# Editing a minibinder against the ribonuclease VapC

The target was the bacterial ribonuclease VapC.

Target sequence: MMRVMLDTSAYSAFMRGHPELAHALQQADEIYLNAVIVGELLAGFMRGKYRKKNQLELQQFLASPRVSIVDINEETAERYAVILDALWKAGTPIPTNDIWIAASAMQHGCRLLSADAHYQKVGQIIVGHFEAS

Starting binder sequence: ELSLSREEIEEAKKDPEAPYRVLLAFYRQSARAVARGEGSPHLLAFLARDVAALRRARRRRRRRGGRR

All structures and binding outcomes described here were computed by a prediction model, not measured.

## The third helix and the loop before it

The first mutant changed L to G at position 47, in the binder's third helix, where the leucine packed against the target's Q60. This was predicted to weaken binding greatly compared with the starting binder, which remained the working design. Glycine made no steady contact, and the binder's Q29 lost its hold on target residues L56 and Q60. Glycine has no side chain to pack and tends to loosen helices, so both effects may have contributed.

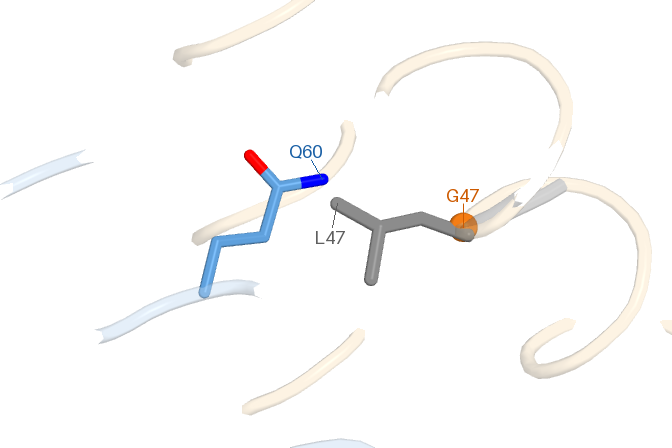
L to G at position 47 beside the target's Q60, with the old side chain in gray, the new one in orange and target residues in blue. The close-ups each come from a single predicted structure, whose polar contacts are dashed; the discussion ignores those that don't recur across predictions.

Next came E to R at position 38, in the loop leading into that helix. The glutamate only grazed the target's K53 and E57. Predicted affinity was essentially unchanged, and the edit was not kept. Arginine brushed the same pair just as lightly, probably too loosely for the reversal of charge to matter.

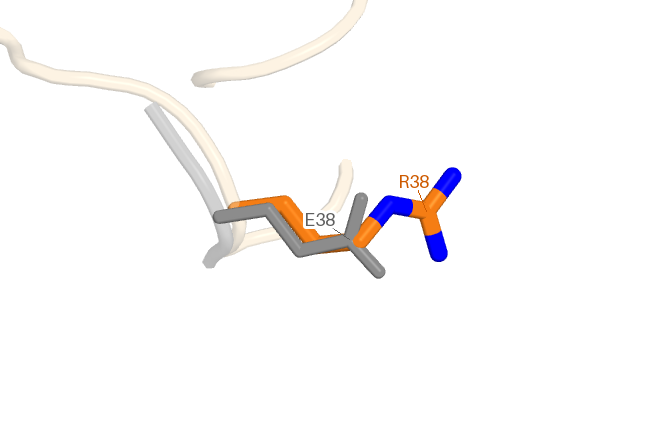
E to R at position 38, with no target residue near enough to be drawn.

Back in the third helix, a mutant changed D to F at position 50. The aspartate hydrogen-bonded to the target's S64, packed against P65 and formed a salt bridge with R66. The mutant was far inferior by the score and was dropped. The model could not place it confidently, so its contacts could not be read. Phenylalanine can form neither the hydrogen bond nor the salt bridge, which was a likely cause.

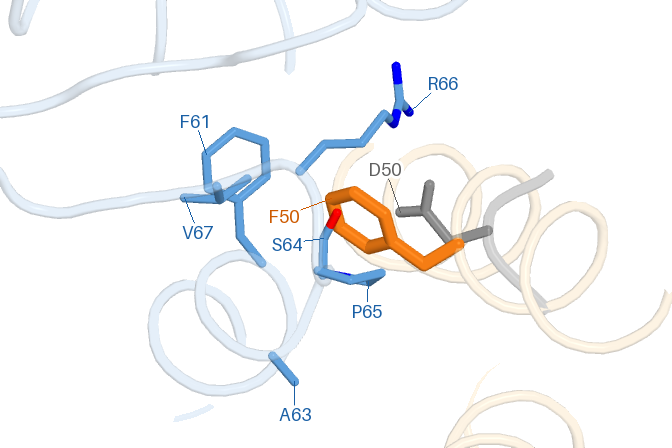
D to F at position 50, overlaid on the earlier design's pose, with target residues F61 and A63 through V67.

The following edit was G to A at position 39, a loop residue that made only glancing contact with the target's E57. Predicted affinity fell sharply, and the glycine stayed. Alanine lightly touched the target's K53 and E57, which did not explain the loss. Glycine can adopt backbone angles that are costly for other residues, and this loop may have needed them.

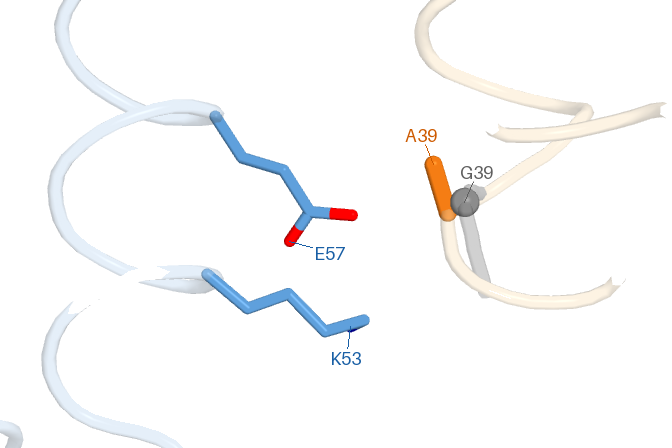
G to A at position 39, near the target's K53 and E57.

Another mutant changed D to Y at position 50, again replacing the aspartate that engaged the target's S64, P65 and R66. Binding was predicted to be much weaker, so the edit was discarded. No reliable pose emerged. Tyrosine can hydrogen-bond, but its hydroxyl sits at the far end of a large, neutral ring and was probably a poor substitute for a compact carboxylate.

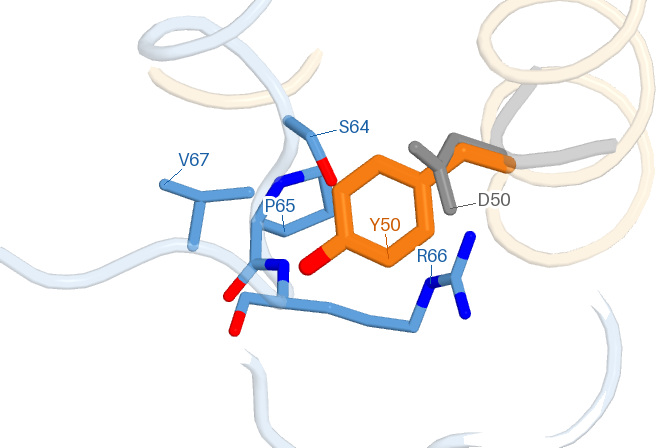
D to Y at position 50, superimposed on the earlier design's pose, beside target residues S64 through V67.

The same aspartate, with its hydrogen bond and salt bridge, was then changed from D to N at position 50. By the score, this mutant was far inferior to the working design, and it was set aside. Its placement on the target was uncertain. Asparagine keeps nearly the same size and shape while giving up the charge, so bulk alone could not account for all three substitutions. Their common feature was the lost negative charge, which pointed to the salt bridge with the target's R66.

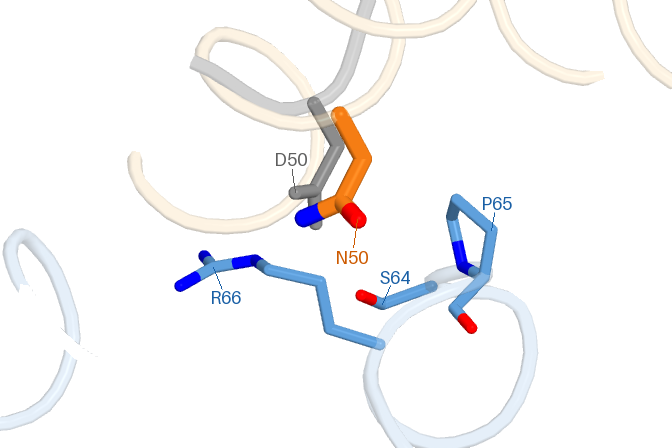
D to N at position 50, shown on the earlier design's pose with the target's S64, P65 and R66.

In the loop, G to P at position 39 replaced the glycine that skimmed the target's E57. The edit was predicted to weaken binding severely and was not adopted. Proline did pack against the target's K53, but an added contact need not make a better design. Both alanine and proline restrict the backbone more than glycine does, suggesting that this position mattered for the shape of the loop.

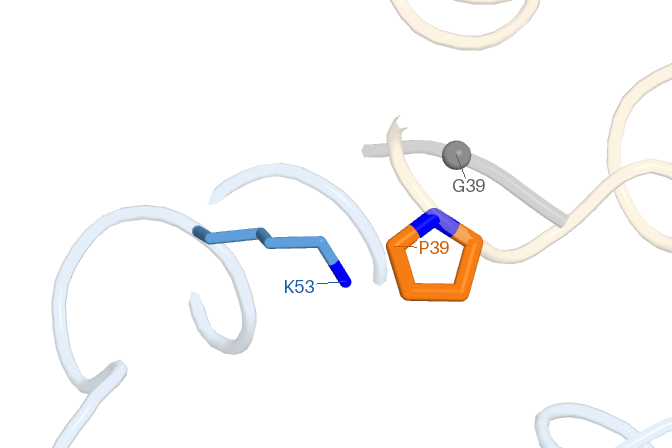
G to P at position 39 beside the target's K53, with the old binder overlaid on the new pose.

The next mutant changed R to P at position 49, in the third helix. The arginine hydrogen-bonded to the backbone of the target's Q26 and packed against Q26 and R66, bringing two positive charges close together. Predicted affinity stayed about level, and the arginine was retained. Proline had no steady target contact, but the binder's F46 gained a backbone hydrogen bond to the target's R66, and its L47 now packed against the target's S64. These gains and relief from charge repulsion may have offset the lost contacts and proline's usual strain on a helix.

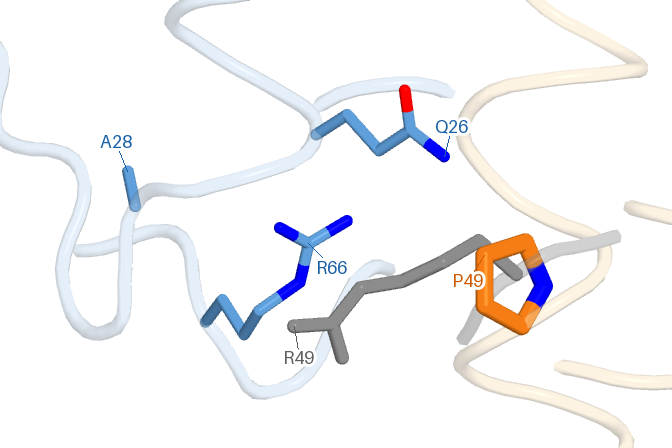
R to P at position 49, with the target's Q26, A28 and R66.

## The amino terminus and the second helix

Near the binder's amino terminus, L to P at position 2 replaced a leucine that scarcely reached the target's Q59. The mutant was neither superior nor inferior by the score, and the working design stood. Proline made no lasting contact, and there had probably been little to lose at this peripheral position.

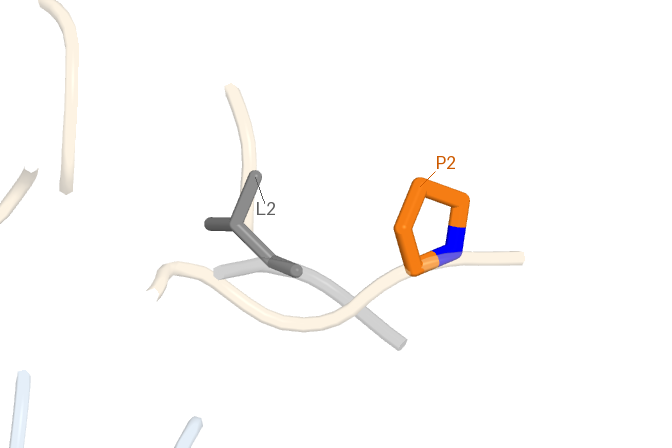
L to P at position 2, where no target residue lies close enough to be shown.

In the second helix, the edit was L to D at position 23, where leucine rested against the target's A63. Predicted affinity was much lower, so the leucine stayed. Aspartate only brushed the target's A63 and P65. Those nonpolar side chains offer nothing to compensate a carboxylate for shedding water, so the edit probably traded useful hydrophobic packing for a poorly placed charge.

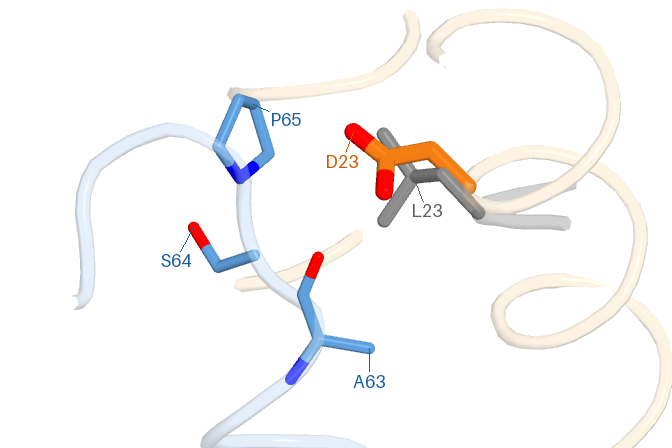
L to D at position 23, facing the target's A63, S64 and P65.

## The third helix around target residues F14 and Q60

A further mutant changed L to Y at position 47, replacing the leucine that lay against the target's Q60. It was predicted to weaken binding substantially and was rejected. Tyrosine still packed against Q60, but other contacts shifted. The binder's L43 reached the target's F14, and its R49 gained hydrogen bonds to the target backbone at Q27 and A28. Meanwhile, the binder's F26, Q29 and S40 lost contacts with the target's Q59, L56 and M15, respectively. Taken with the glycine result, this suggested that the site needed a side chain of about leucine's size to seat the binder.

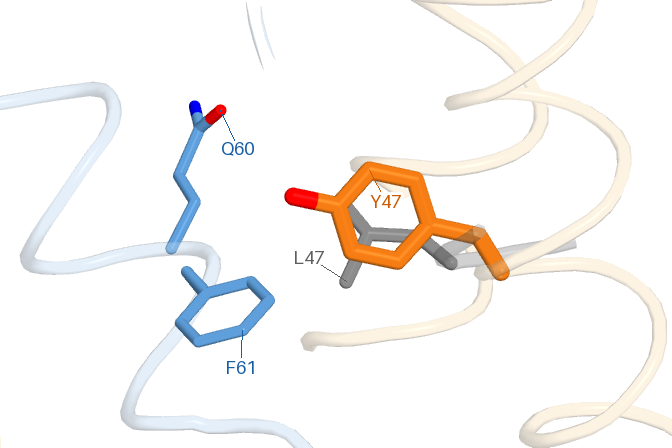
L to Y at position 47, next to the target's Q60 and F61.

Near the start of the third helix, H to V at position 42 replaced a histidine that packed against the target's G17. Predicted affinity hardly moved, and the edit was not carried forward. Valine packed against the target's F14, M15 and G17, and the backbone of the binder's A45 hydrogen-bonded to the target's Q26. However, the binder's S40 lost its hydrogen bond to the backbone of the target's M15, so gains and losses may have cancelled.

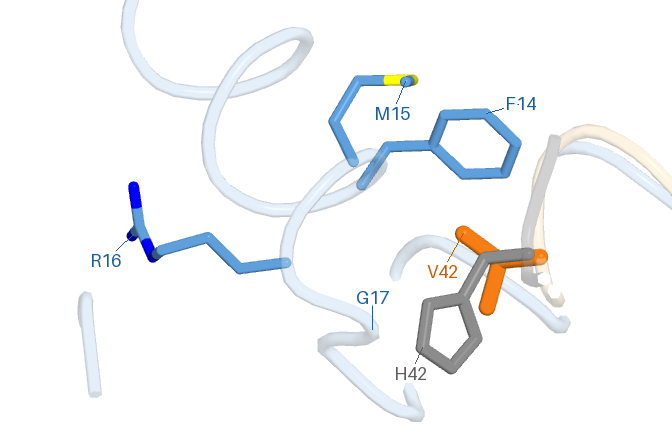
H to V at position 42, alongside target residues F14 through G17.

The histidine resting on the target's G17 was next changed from H to S at position 42. This edit was predicted to strengthen binding, and the mutant became the working design. Serine packed against the target's F14 and hydrogen-bonded to its backbone, while the binder's S40 kept its hydrogen bond and added packing against the target's M15. Valine had also reached F14 without a predicted gain, so the advantage probably came from a small hydroxyl-bearing side chain that could pair with the target backbone.

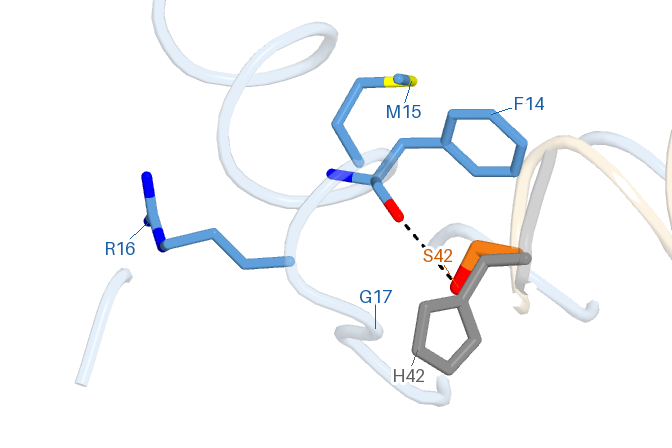
H to S at position 42, with the target's F14, M15, R16 and G17.

On this new background, a mutant changed L to E at position 43. The leucine sat among the target's M15, E57, Q60 and F61. Predicted affinity dropped steeply, and the edit was discarded. Glutamate still touched M15 and E57 and hydrogen-bonded to the backbone of F61, but it no longer packed against Q60 or F61. Placing a negative charge beside the target's E57, in a partly hydrophobic site, probably cost more than the hydrogen bond returned.

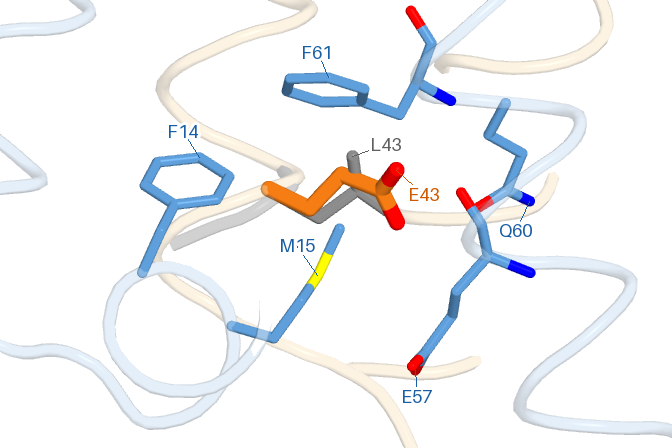
L to E at position 43, among the target's F14, M15, E57, Q60 and F61.

## The amino-terminal loop and position 43

The next edit was L to M at position 4, whose backbone hydrogen-bonded to the target's Q59 in the working design. The two designs were comparable by the score, and leucine was kept. Methionine made only faint contact with Q59, and the binder's S40 stopped packing against the target's M15. Neither interaction seemed decisive on its own.

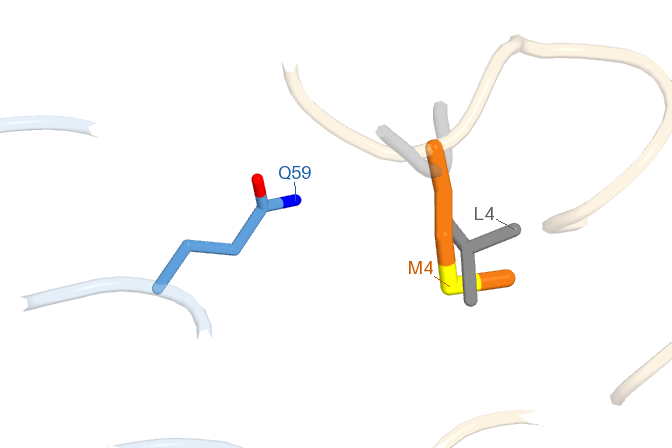
L to M at position 4, near the target's Q59.

Then L to D at position 43 replaced the leucine that packed against the target's M15, E57, Q60 and F61. Binding was predicted to be far weaker, leaving the working design unchanged. The model found no dependable pose for this mutant. Acidic side chains of both lengths had now fared badly here, consistent with a need for nonpolar packing and with repulsion from the target's E57.

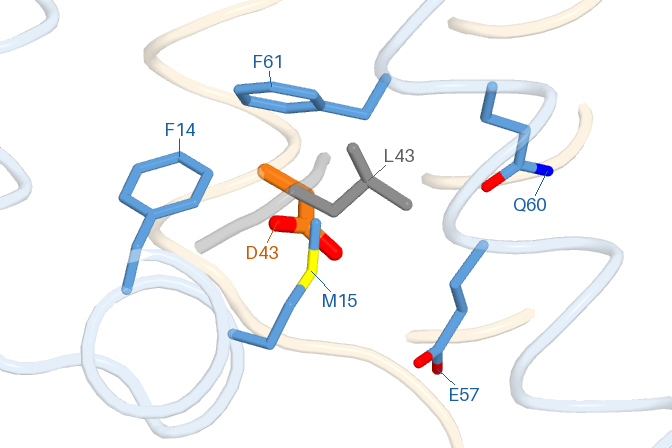
L to D at position 43, surrounded by the target's F14, M15, E57, Q60 and F61.

## The first two helices and the amino terminus

In the first helix, R to I at position 6 replaced an arginine that had no steady contact with the target. The mutant was superior by the score and became the working design, carrying S42 with it. The new isoleucine and the binder's I9 both packed against the target's L62. The binder's S3 gained a hydrogen bond to the target's Q59, and its K13 gained one to the backbone of the target's S64, although its Q29 lost the bond to the target's Q60. A nonpolar side chain facing L62 probably helped draw the first helix into the interface.

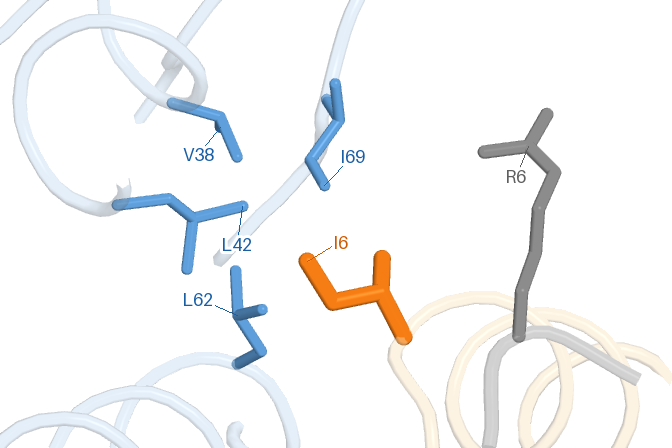
R to I at position 6, with the old binder overlaid on the new pose and the target's V38, L42, L62 and I69 shown.

Early in the second helix, a mutant changed P to E at position 19, another residue with no consistent target contact. Predicted affinity was higher, so this edit joined I6 and S42 in the working design. Glutamate packed against the target's P65. Its longer side chain may have reached a surface that proline could not, and removing proline may also have relaxed the helix. No salt bridge appeared, so the contacts did not show that the charge itself helped.

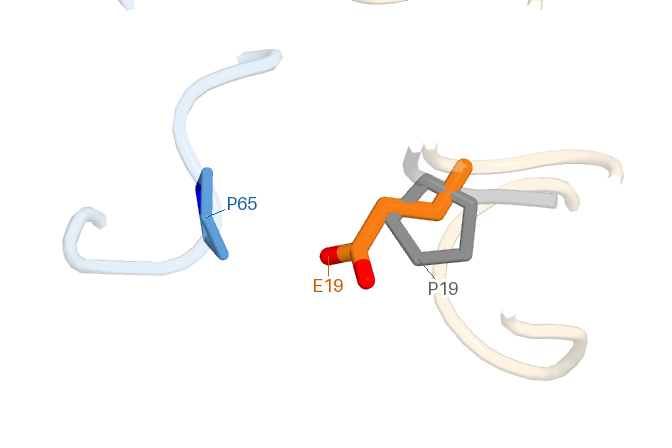
P to E at position 19, beside the target's P65.

In the amino-terminal loop, S to N at position 3 replaced the serine that hydrogen-bonded to the target's Q59. The edit was predicted to leave binding much as it was, and serine was retained. Asparagine made a hydrogen bond to the same residue, while the binder's K13 lost its packing against the target's A63. Either small polar side chain appeared able to do the job.

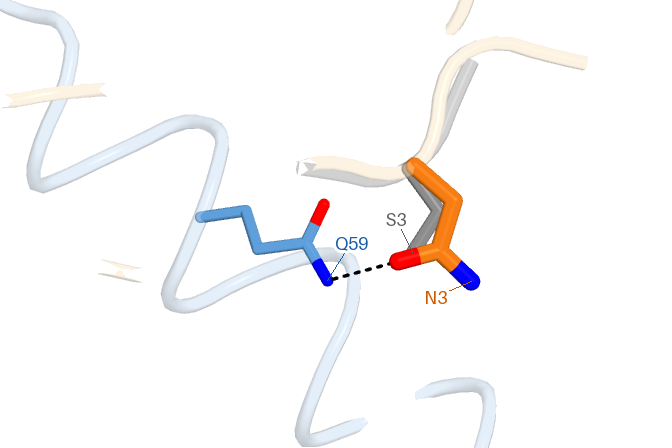
S to N at position 3, next to the target's Q59.

## The interface as a whole

The best design combined H to S at position 42, R to I at position 6 and P to E at position 19. It was far superior to the starting binder by the score, and its interface was predicted with confidence.

Final binder sequence: ELSLSIEEIEEAKKDPEAEYRVLLAFYRQSARAVARGEGSPSLLAFLARDVAALRRARRRRRRRGGRR

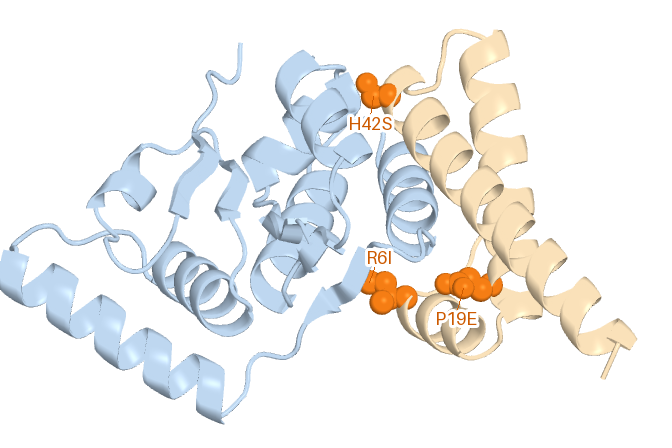
The final complex, with the target in pale blue, the binder in pale orange and the side chains that differ from the start as orange spheres.

The predictions favored a binder that covered the target's stretch from Q59 to R66 and the nearby patch at F14 and M15. At the core, they favored leucine at binder position 43 against the target's M15 and F61, at 47 against Q60, and at 23 against A63. The binder's F46 lay among the target's F14, L25, I31, F61 and V67, and its F26 covered Q59, Q60 and A63, but neither was edited, so their importance rested on contacts alone. The clearest polar preference was for aspartate at binder position 50, paired with the target's S64 and R66.

Around that core, the predictions favored a small hydrogen-bonding residue at position 42 for the backbone of the target's F14, a hydrophobic one at 6 for L62, glutamate over proline at 19 beside P65, and glycine at 39. Binder positions 2, 3, 4, 38 and 49 tolerated the one substitution tried at each. The predictions argued against acidic residues at 23 and 43, glycine or a bulky ring at 47, a more restricted backbone at 39, and loss of the negative charge at 50.